The target is a helix-turn-helix protein from Bacillota, possibly a single domain of it. Its site is a mostly helical surface where hydrophobic side chains lie among polar and acidic ones. The binder is a nanobody.

Target sequence: MYCYPRLRDLREDQDMTQAEVGCLLGTTQQQYYKYEKGIQEIPAHHLIVLADYYHVTVDYLLGRDTKNL

Starting binder: QVQLQESGGGLVQPGGSLRLSCTASESIDSFLIVGWYRQISGKERELVARIIIALGKTDYSDSVKGRFTITRDNTKNTVYLQMNSLKRGDTAVYYCNALVVEDEEASRIWGQGTQVTVSS

Modelled complex:
């Protein structure tokens, strides 16, 4: 079980469905759902796309910089 | 190697319009995001507008919202920036940028830039 604590809030802040984020990544809704729920590990190239799109760091997406928020 | 070619820059009076074009050397159907950035002299490069190719979803900076429109034509491998009601503060070098993924590797591609000058 993986933990990606920022994915849902960032998606909802952009008013995007899971299907739309799947399209952004060039993947399916079901694959993105698995990332958001921590069922499957998100690969680095998808992390890079999300960090770029949301204008945040990869560390923020992974919950590594919460103390510096 | 994918290449981006910008065109359509030039000199225009305040209140005027320009249309910038960004043409890719390959199909843009597989691109994730195409955006226009600008660099005002003495400042850092900033996002102006972007479009998610698969969705057609657009975002604009507050300074251009309502005046600029980003669109795409996948049949021409081209993304456009329609710039209306131009102001002197819009003077900058405008860059096209694409975010692409090939073989599970994400990369950003930049054009060479096109000058837009708003002056009477």
């Amino acid at each position: 079980m993986y933990c990606y604590p920022r994915l849902r809030d960032l998606r909802e802040d952009q008013d995007m469905t899971q299907a739309e984020v799947g399209c952004l990544l060039g993947t399916t809704q079901q694959q993105y759902y698995k990332y958001e729920k921590g069922i499957q590990e998100i690969p680095a190239h998808h992390l890079i796309v999300l960090a770029d799109y949301y204008h945040v760091t990869v560390d923020y997406l992974l919950g590594r910089d919460t103390k510096n928020l | 190697q994918v290449q981006l070619q910008e065109s359509g820059g030039g000199l225009v009076q305040p209140g005027g319009s320009l249309r910038l074009s960004c043409t890719a050397s390959e199909s843009i159907d597989s691109f994730l995001i195409v955006g226009w950035y600008r660099q005002i002299s003495g400042k850092e490069r900033e996002l102006v507008a972007r479009i998610i190719i698969a969705l057609g979803k657009t975002d604009y900076s507050d300074s251009v919202k309502g005046r600029f429109t980003i669109t795409r034509d996948n049949t021409k491998n081209t993304v456009y920036l329609q710039m209306n009601s131009l102001k002197r503060g819009d003077t900058a070098v405008y860059y096209c940028n694409a975010l692409v993924v090939e073989d599970e590797e994400a990369s950003r591609i930049w054009g060479q830039g096109t000058q837009v000058t708003v002056s009477s």

Every structure and outcome here is a computed prediction, unconfirmed by experiment. Numbering runs sequentially along each chain and follows no antibody scheme.

Initially, the binder's CDR1 and CDR2 loops meet target Leu24 and Tyr53, while CDR3 covers target His45, Ile48, Val49 and Asp52. Each round mutates the reference, meaning the best binder so far.

Where does the p.Leu32Phe variant land relative to the reference?

Prediction: Below it. Binder Leu32, in CDR1, rests against target Val49. The aromatic ring may be too bulky here, but the variant cannot be placed reliably on the target, so that is an inference. Leu32 stays.

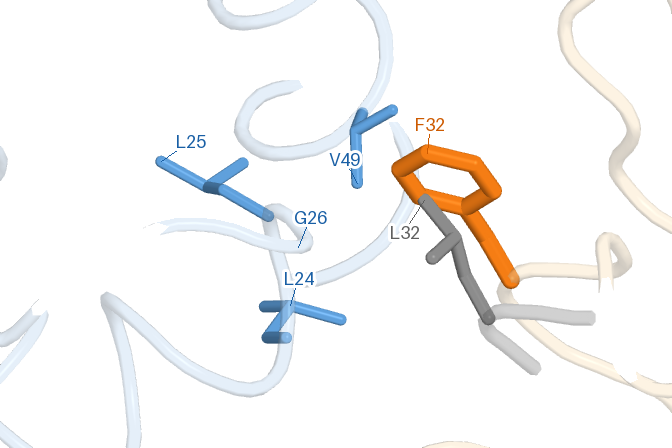
Binder p.Leu32Phe near target Leu24, Leu25 and Val49, with the old side chain gray, the new one orange and target residues blue. These views use one predicted model apiece and draw its polar contacts as dashes; the text counts only contacts that most of the models share.

Is p.Asp59Leu affinity-enhancing, affinity-reducing or neutral?

Prediction: Strongly affinity-reducing. Binder Asp59, in CDR2, hydrogen-bonds to target Tyr53. A leucine side chain cannot make that bond, which may explain why no dependable binding arrangement emerges. The mutation is dropped.

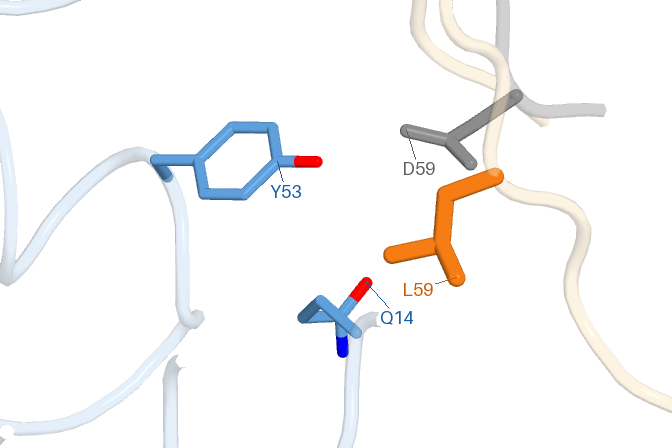
Binder p.Asp59Leu beside target Gln14 and Tyr53.

Do p.Leu32Thr and p.Ile52Val together make the association less stable?

Prediction: No, it becomes more stable, and both are carried forward. Where binder Leu32 leans on target Val49, the smaller Thr32 only grazes Val49 and Leu24. In CDR2, Val52 keeps isoleucine's contacts with target Leu24 and Tyr53. These contacts do not explain the gain, and neither mutation can be credited alone.

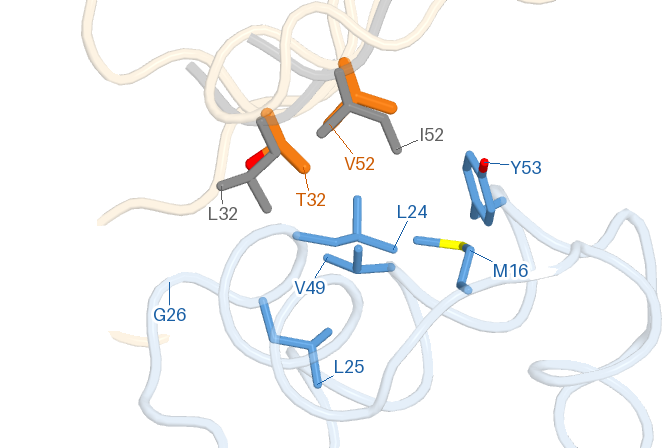
Binder p.Leu32Thr and p.Ile52Val with target Leu24, Val49 and Tyr53.

If we swap in p.Glu104Asp and p.Ala106Gly, does the binder hold on any differently?

Prediction: Yes, it loses much of its hold. In the reference's CDR3, Glu104 lies against target His45 and bonds to it through the backbone, while Ala106 touches target Ile48. The variant has no trustworthy placement. Shortening both side chains may weaken packing, and glycine may loosen the loop. Neither is kept.

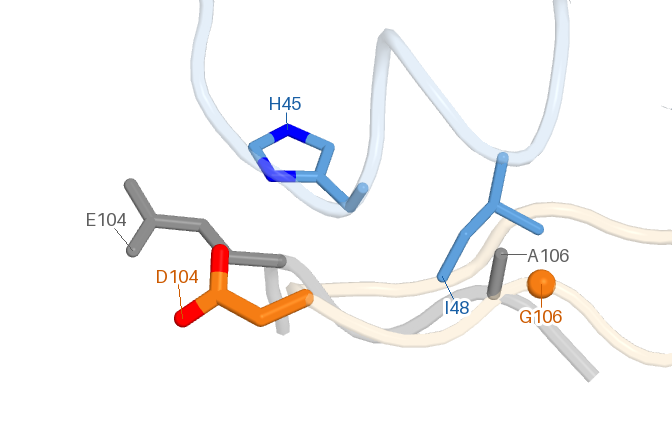
Binder p.Glu104Asp and p.Ala106Gly beside target His45 and Ile48.

Can p.Leu99Val with p.Glu105Gly be regarded as beneficial for engaging the target?

Prediction: No, this CDR3 pair is detrimental and is set aside. Binder Leu99 reaches target Val49 and Asp52, whereas the shorter valine makes no lasting contact. Position 105 skims target His45 either way. Binder Val101 shifts from target His45 to Leu25 and Val49, and binder Thr32 settles against target Leu24. However, binder Glu104 and Ala106 lose their packing against target His45 and Ile48, suggesting an unfavorable loop rearrangement.

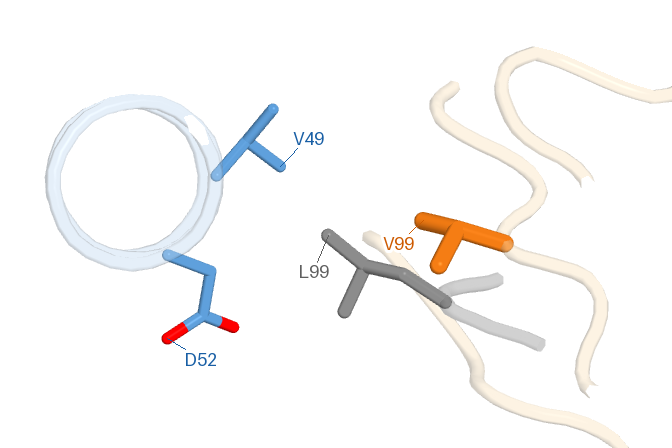
Binder p.Leu99Val beside target Val49 and Asp52.

Which binds more tightly, the p.Thr32Ser variant or the reference?

Prediction: Neither; they look equivalent. Serine replaces threonine's faint contacts with a hydrogen bond to the backbone of target Leu24, and binder Ala54 meets target Cys23. The new bond may merely repay the cost of displacing water. Thr32 remains.

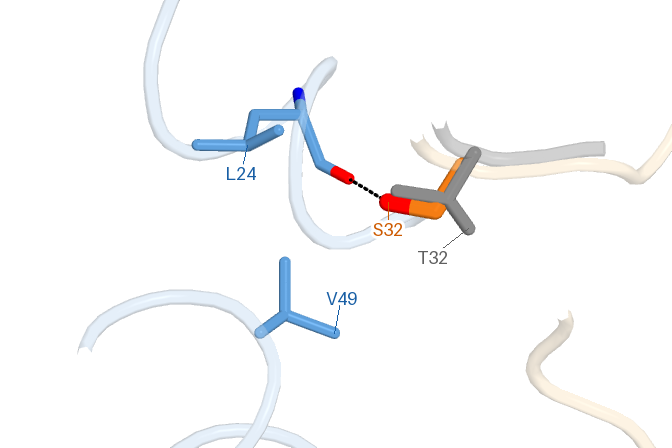
Binder p.Thr32Ser near target Leu24 and Val49.

Where does p.Ile33Val leave the binder relative to the reference?

Prediction: Far below it. Binder Ile33, in CDR1, nestles against target Leu24 and Tyr53. Valine is only one carbon smaller, yet no convincing complex forms, perhaps because this hydrophobic patch is left underfilled. The reference stands.

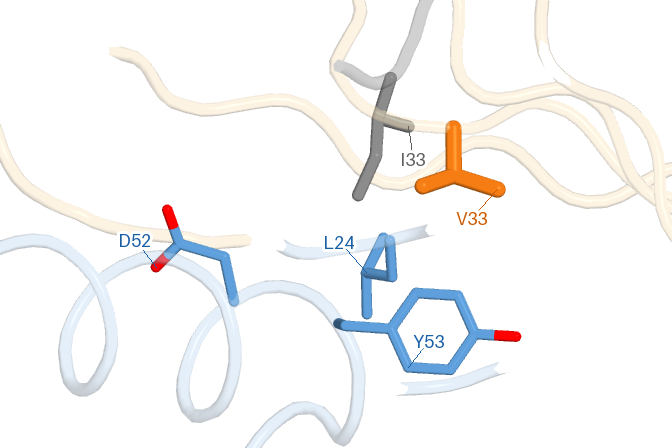
Binder p.Ile33Val with target Leu24, Asp52 and Tyr53.

Does p.Arg50Met count as affinity-enhancing, affinity-reducing or neutral?

Prediction: Neutral. Binder Arg50, in CDR2, lies against target Tyr53 and hydrogen-bonds to its backbone. Methionine loses the bond but contacts target Tyr53 and His55, while binder Leu47 and Lys57 add packing against His55 and Tyr53, respectively. The extra packing plausibly offsets the loss. Arg50 is retained.

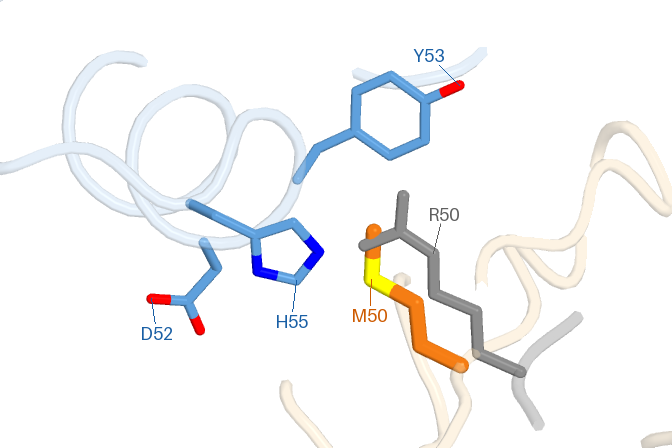
Binder p.Arg50Met beside target Asp52, Tyr53 and His55.

Do p.Val34Ile and p.Glu102Arg destabilize the association?

Prediction: No, they stabilize it, and both join the reference. Neither position 34 in CDR1 nor 102 in CDR3 touches the target steadily, before or after. Binder Ala54 gains contact with target Cys23, so an indirect effect on loop shape is possible, but the cause is unclear.

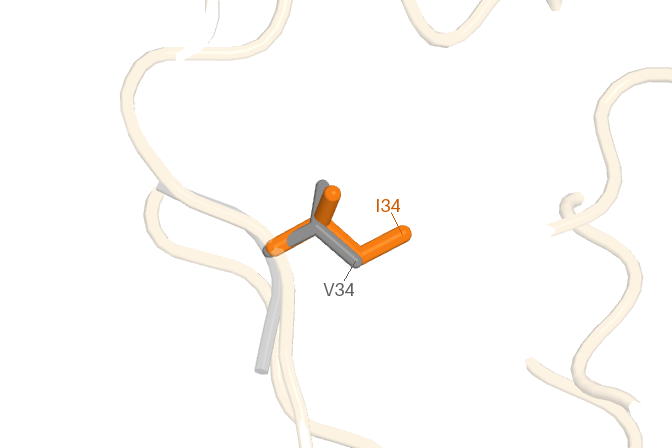
Binder p.Val34Ile, with no target residue close enough to draw.

With p.Arg50Ser, p.Leu99Pro and p.Glu104Met swapped in, does the binder's hold change?

Prediction: Yes, it weakens greatly, and all three are discarded. In the reference, binder Arg50 engages target Tyr53, Leu99 meets target Val49 and Asp52, and Glu104 meets target His45. The variant's contacts cannot be assigned with confidence. Serine lacks arginine's reach and proline may distort CDR3, but this round cannot apportion the blame.

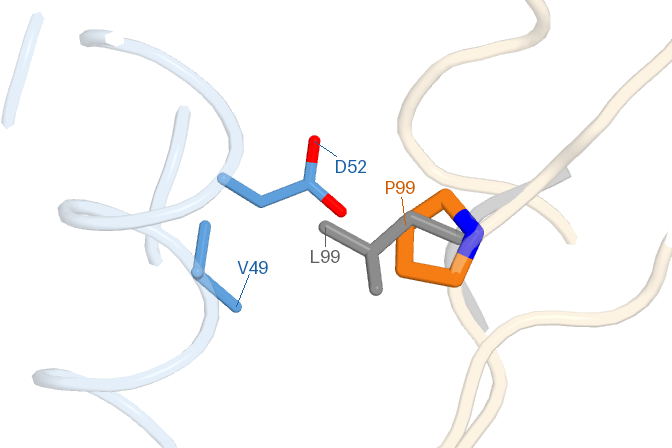
Binder p.Leu99Pro, laid onto the earlier design's pose, near target Val49 and Asp52.

Is p.Thr32Gln beneficial for engaging the target?

Prediction: Yes, it is beneficial and is kept. Glutamine sits against target Val49, which threonine only brushes, and binder Glu104 regains a backbone hydrogen bond to target His45. A long, flexible side chain may supply reach without the bulk of a ring.

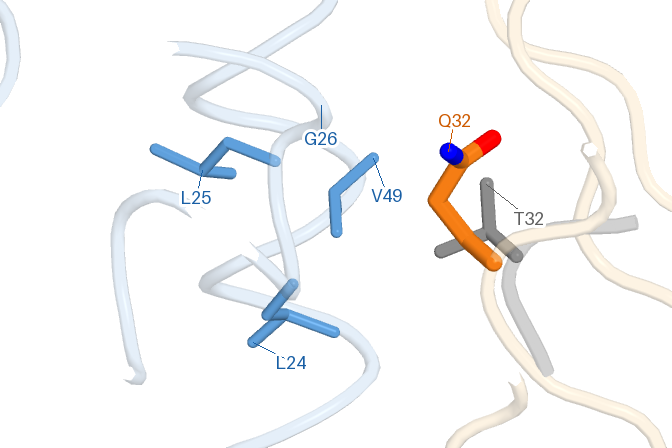
Binder p.Thr32Gln near target Leu24, Leu25 and Val49.

Which binds more tightly, the reference or a variant carrying p.Gln32Thr, p.Ile33Glu and p.Leu55His?

Prediction: The reference does, by a wide margin, and it stays. These mutations alter binder Gln32 at target Val49, Ile33 at target Leu24 and Tyr53, and CDR2's Leu55 at target Glu20 and Cys23. No reliable binding geometry results. Burying glutamate's charge against a hydrophobic patch is a plausible cause, though it is not isolated.

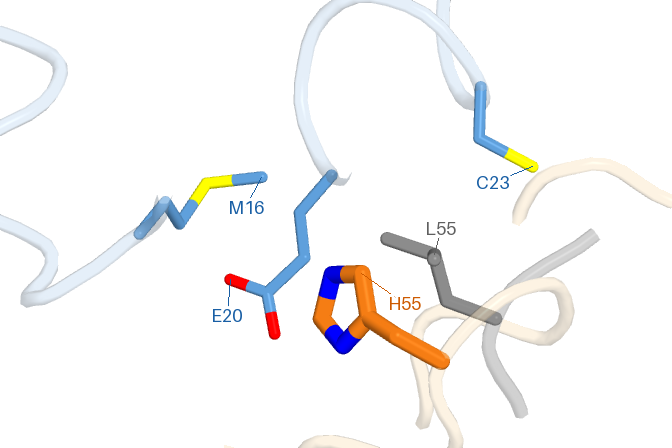
Binder p.Leu55His beside target Met16, Glu20 and Cys23.

Where does the combination of p.Asp59Tyr, p.Leu99Ile and p.Arg108Tyr land against the reference?

Prediction: Far below it. Binder position 59 loses its now faint contact with target Tyr53, and Ile99 keeps target Asp52 but loses Val49. In CDR3, Tyr108 lies against target Ile48 and Asp52, replacing arginine's salt bridge to Asp52 with a hydrogen bond. Losing the charge pairing may contribute. None is adopted.

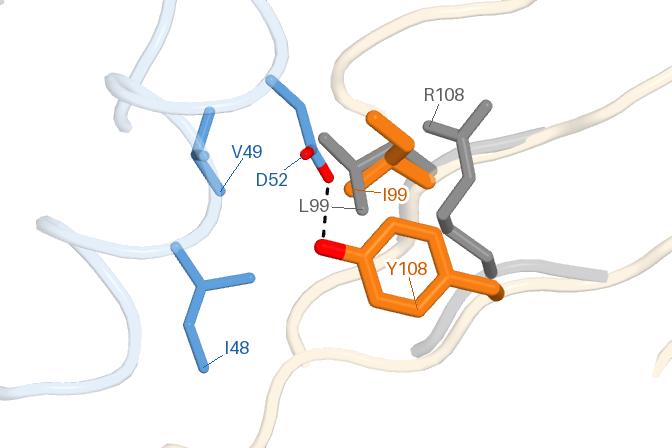
Binder p.Leu99Ile and p.Arg108Tyr with target Ile48, Val49 and Asp52.

Is the pair p.Val52Ile and p.Val101Ser affinity-enhancing, affinity-reducing or neutral?

Prediction: Affinity-reducing, so both are dropped. Binder position 52 contacts target Leu24 and Tyr53 either way. In CDR3, Val101 presses against target His45, whereas serine only skims His45, His46 and Val49, and binder Glu104 loses its backbone bond. The contacts point toward position 101 without proving it responsible.

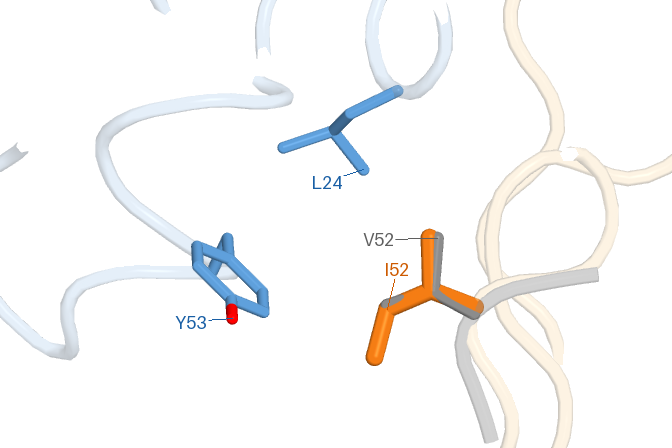
Binder p.Val52Ile beside target Leu24 and Tyr53.

Do p.Arg50Tyr and p.Val52Tyr make the association less stable?

Prediction: Yes, much less stable. Binder Tyr50 loses arginine's hold on target Tyr53 and scarcely reaches Asp52. Binder Tyr52 keeps target Tyr53 but loses Leu24. Binder Ile33 moves from those two residues to target Asp52, while binder Leu55 moves onto them. Two added rings may crowd the interface. The reference is unchanged.

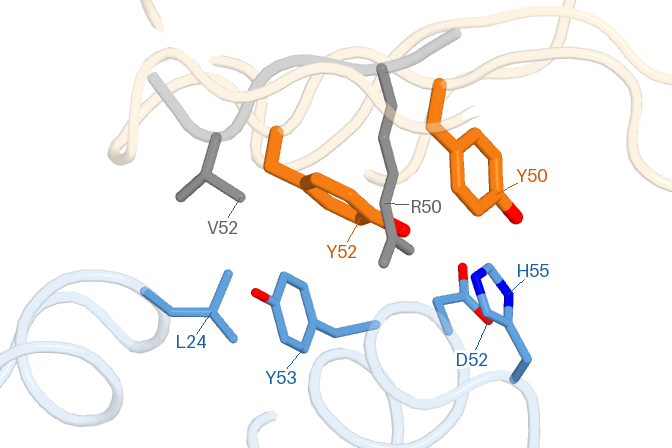
Binder p.Arg50Tyr and p.Val52Tyr with target Leu24, Asp52, Tyr53 and His55.

If we introduce p.Ile33Thr, p.Val52Phe and p.Val100Ile, does the binder hold on differently?

Prediction: Yes, it holds on better, and all three are kept. Binder Thr33 gives up target Leu24 and Tyr53, but Phe52 covers both and adds target Asp52. Binder Arg50 switches from target Tyr53 to Asp52, forming a salt bridge and a hydrogen bond to its backbone. Binder Leu55 leaves target Glu20, and CDR3 position 100 has no stable contact before or after. Shrinking residue 33 may make room for the ring, although the individual contributions are unknown.

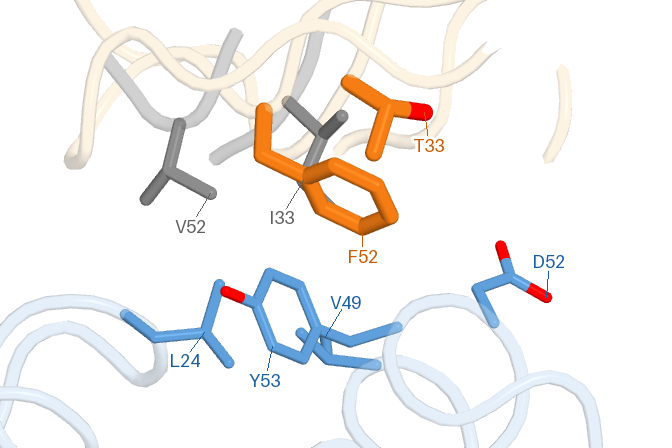
Binder p.Val52Phe and p.Ile33Thr with target Leu24, Val49, Asp52 and Tyr53.

Which design is best overall?

Prediction: This last reference, which is expected to bind far better than the starting nanobody and has a confidently modelled interface. It carries p.Leu32Gln, p.Ile33Thr, p.Val34Ile, p.Ile52Phe, p.Val100Ile and p.Glu102Arg.

Final binder: QVQLQESGGGLVQPGGSLRLSCTASESIDSFQTIGWYRQISGKERELVARIFIALGKTDYSDSVKGRFTITRDNTKNTVYLQMNSLKRGDTAVYYCNALIVRDEEASRIWGQGTQVTVSS

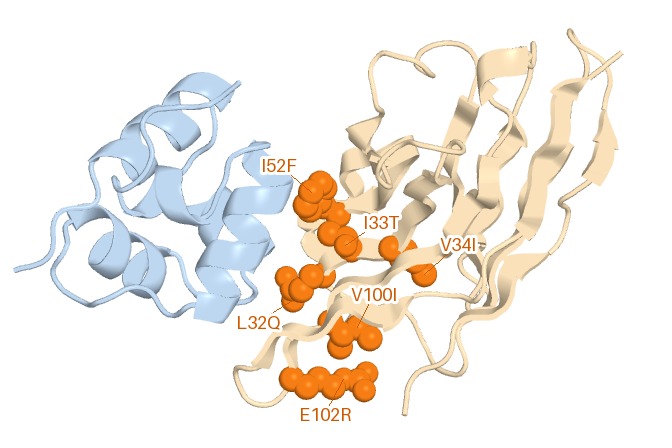
The final complex, with the target pale blue, the binder pale orange and side chains that differ from the start as orange spheres.

What does this target want from a binder?

The predictions favor hydrophobic cover over target Leu24 and Tyr53, supplied by binder Phe52 and Leu55, with Ala54 alongside at target Cys23. They favor positive charge at target Asp52, from binder Arg50 and Arg108, although methionine is tolerated at 50 in an earlier reference. Binder position 59 appears to prefer aspartate, which ends up hydrogen-bonded to target His55, and flexible Gln32 suits target Val49. In CDR3, nonpolar Leu99, Val101 and Ala106 cover target His45, Ile48 and Val49, supported by the backbone bond from Glu104.

The predictions argue against phenylalanine at binder position 32, leucine at 59, paired tyrosines at 50 and 52, and combinations that shorten CDR3's contacting side chains. They also disfavor trimming Ile33 to valine alone: a smaller residue there is favored only in the combination where phenylalanine at 52 covers the same hydrophobic patch.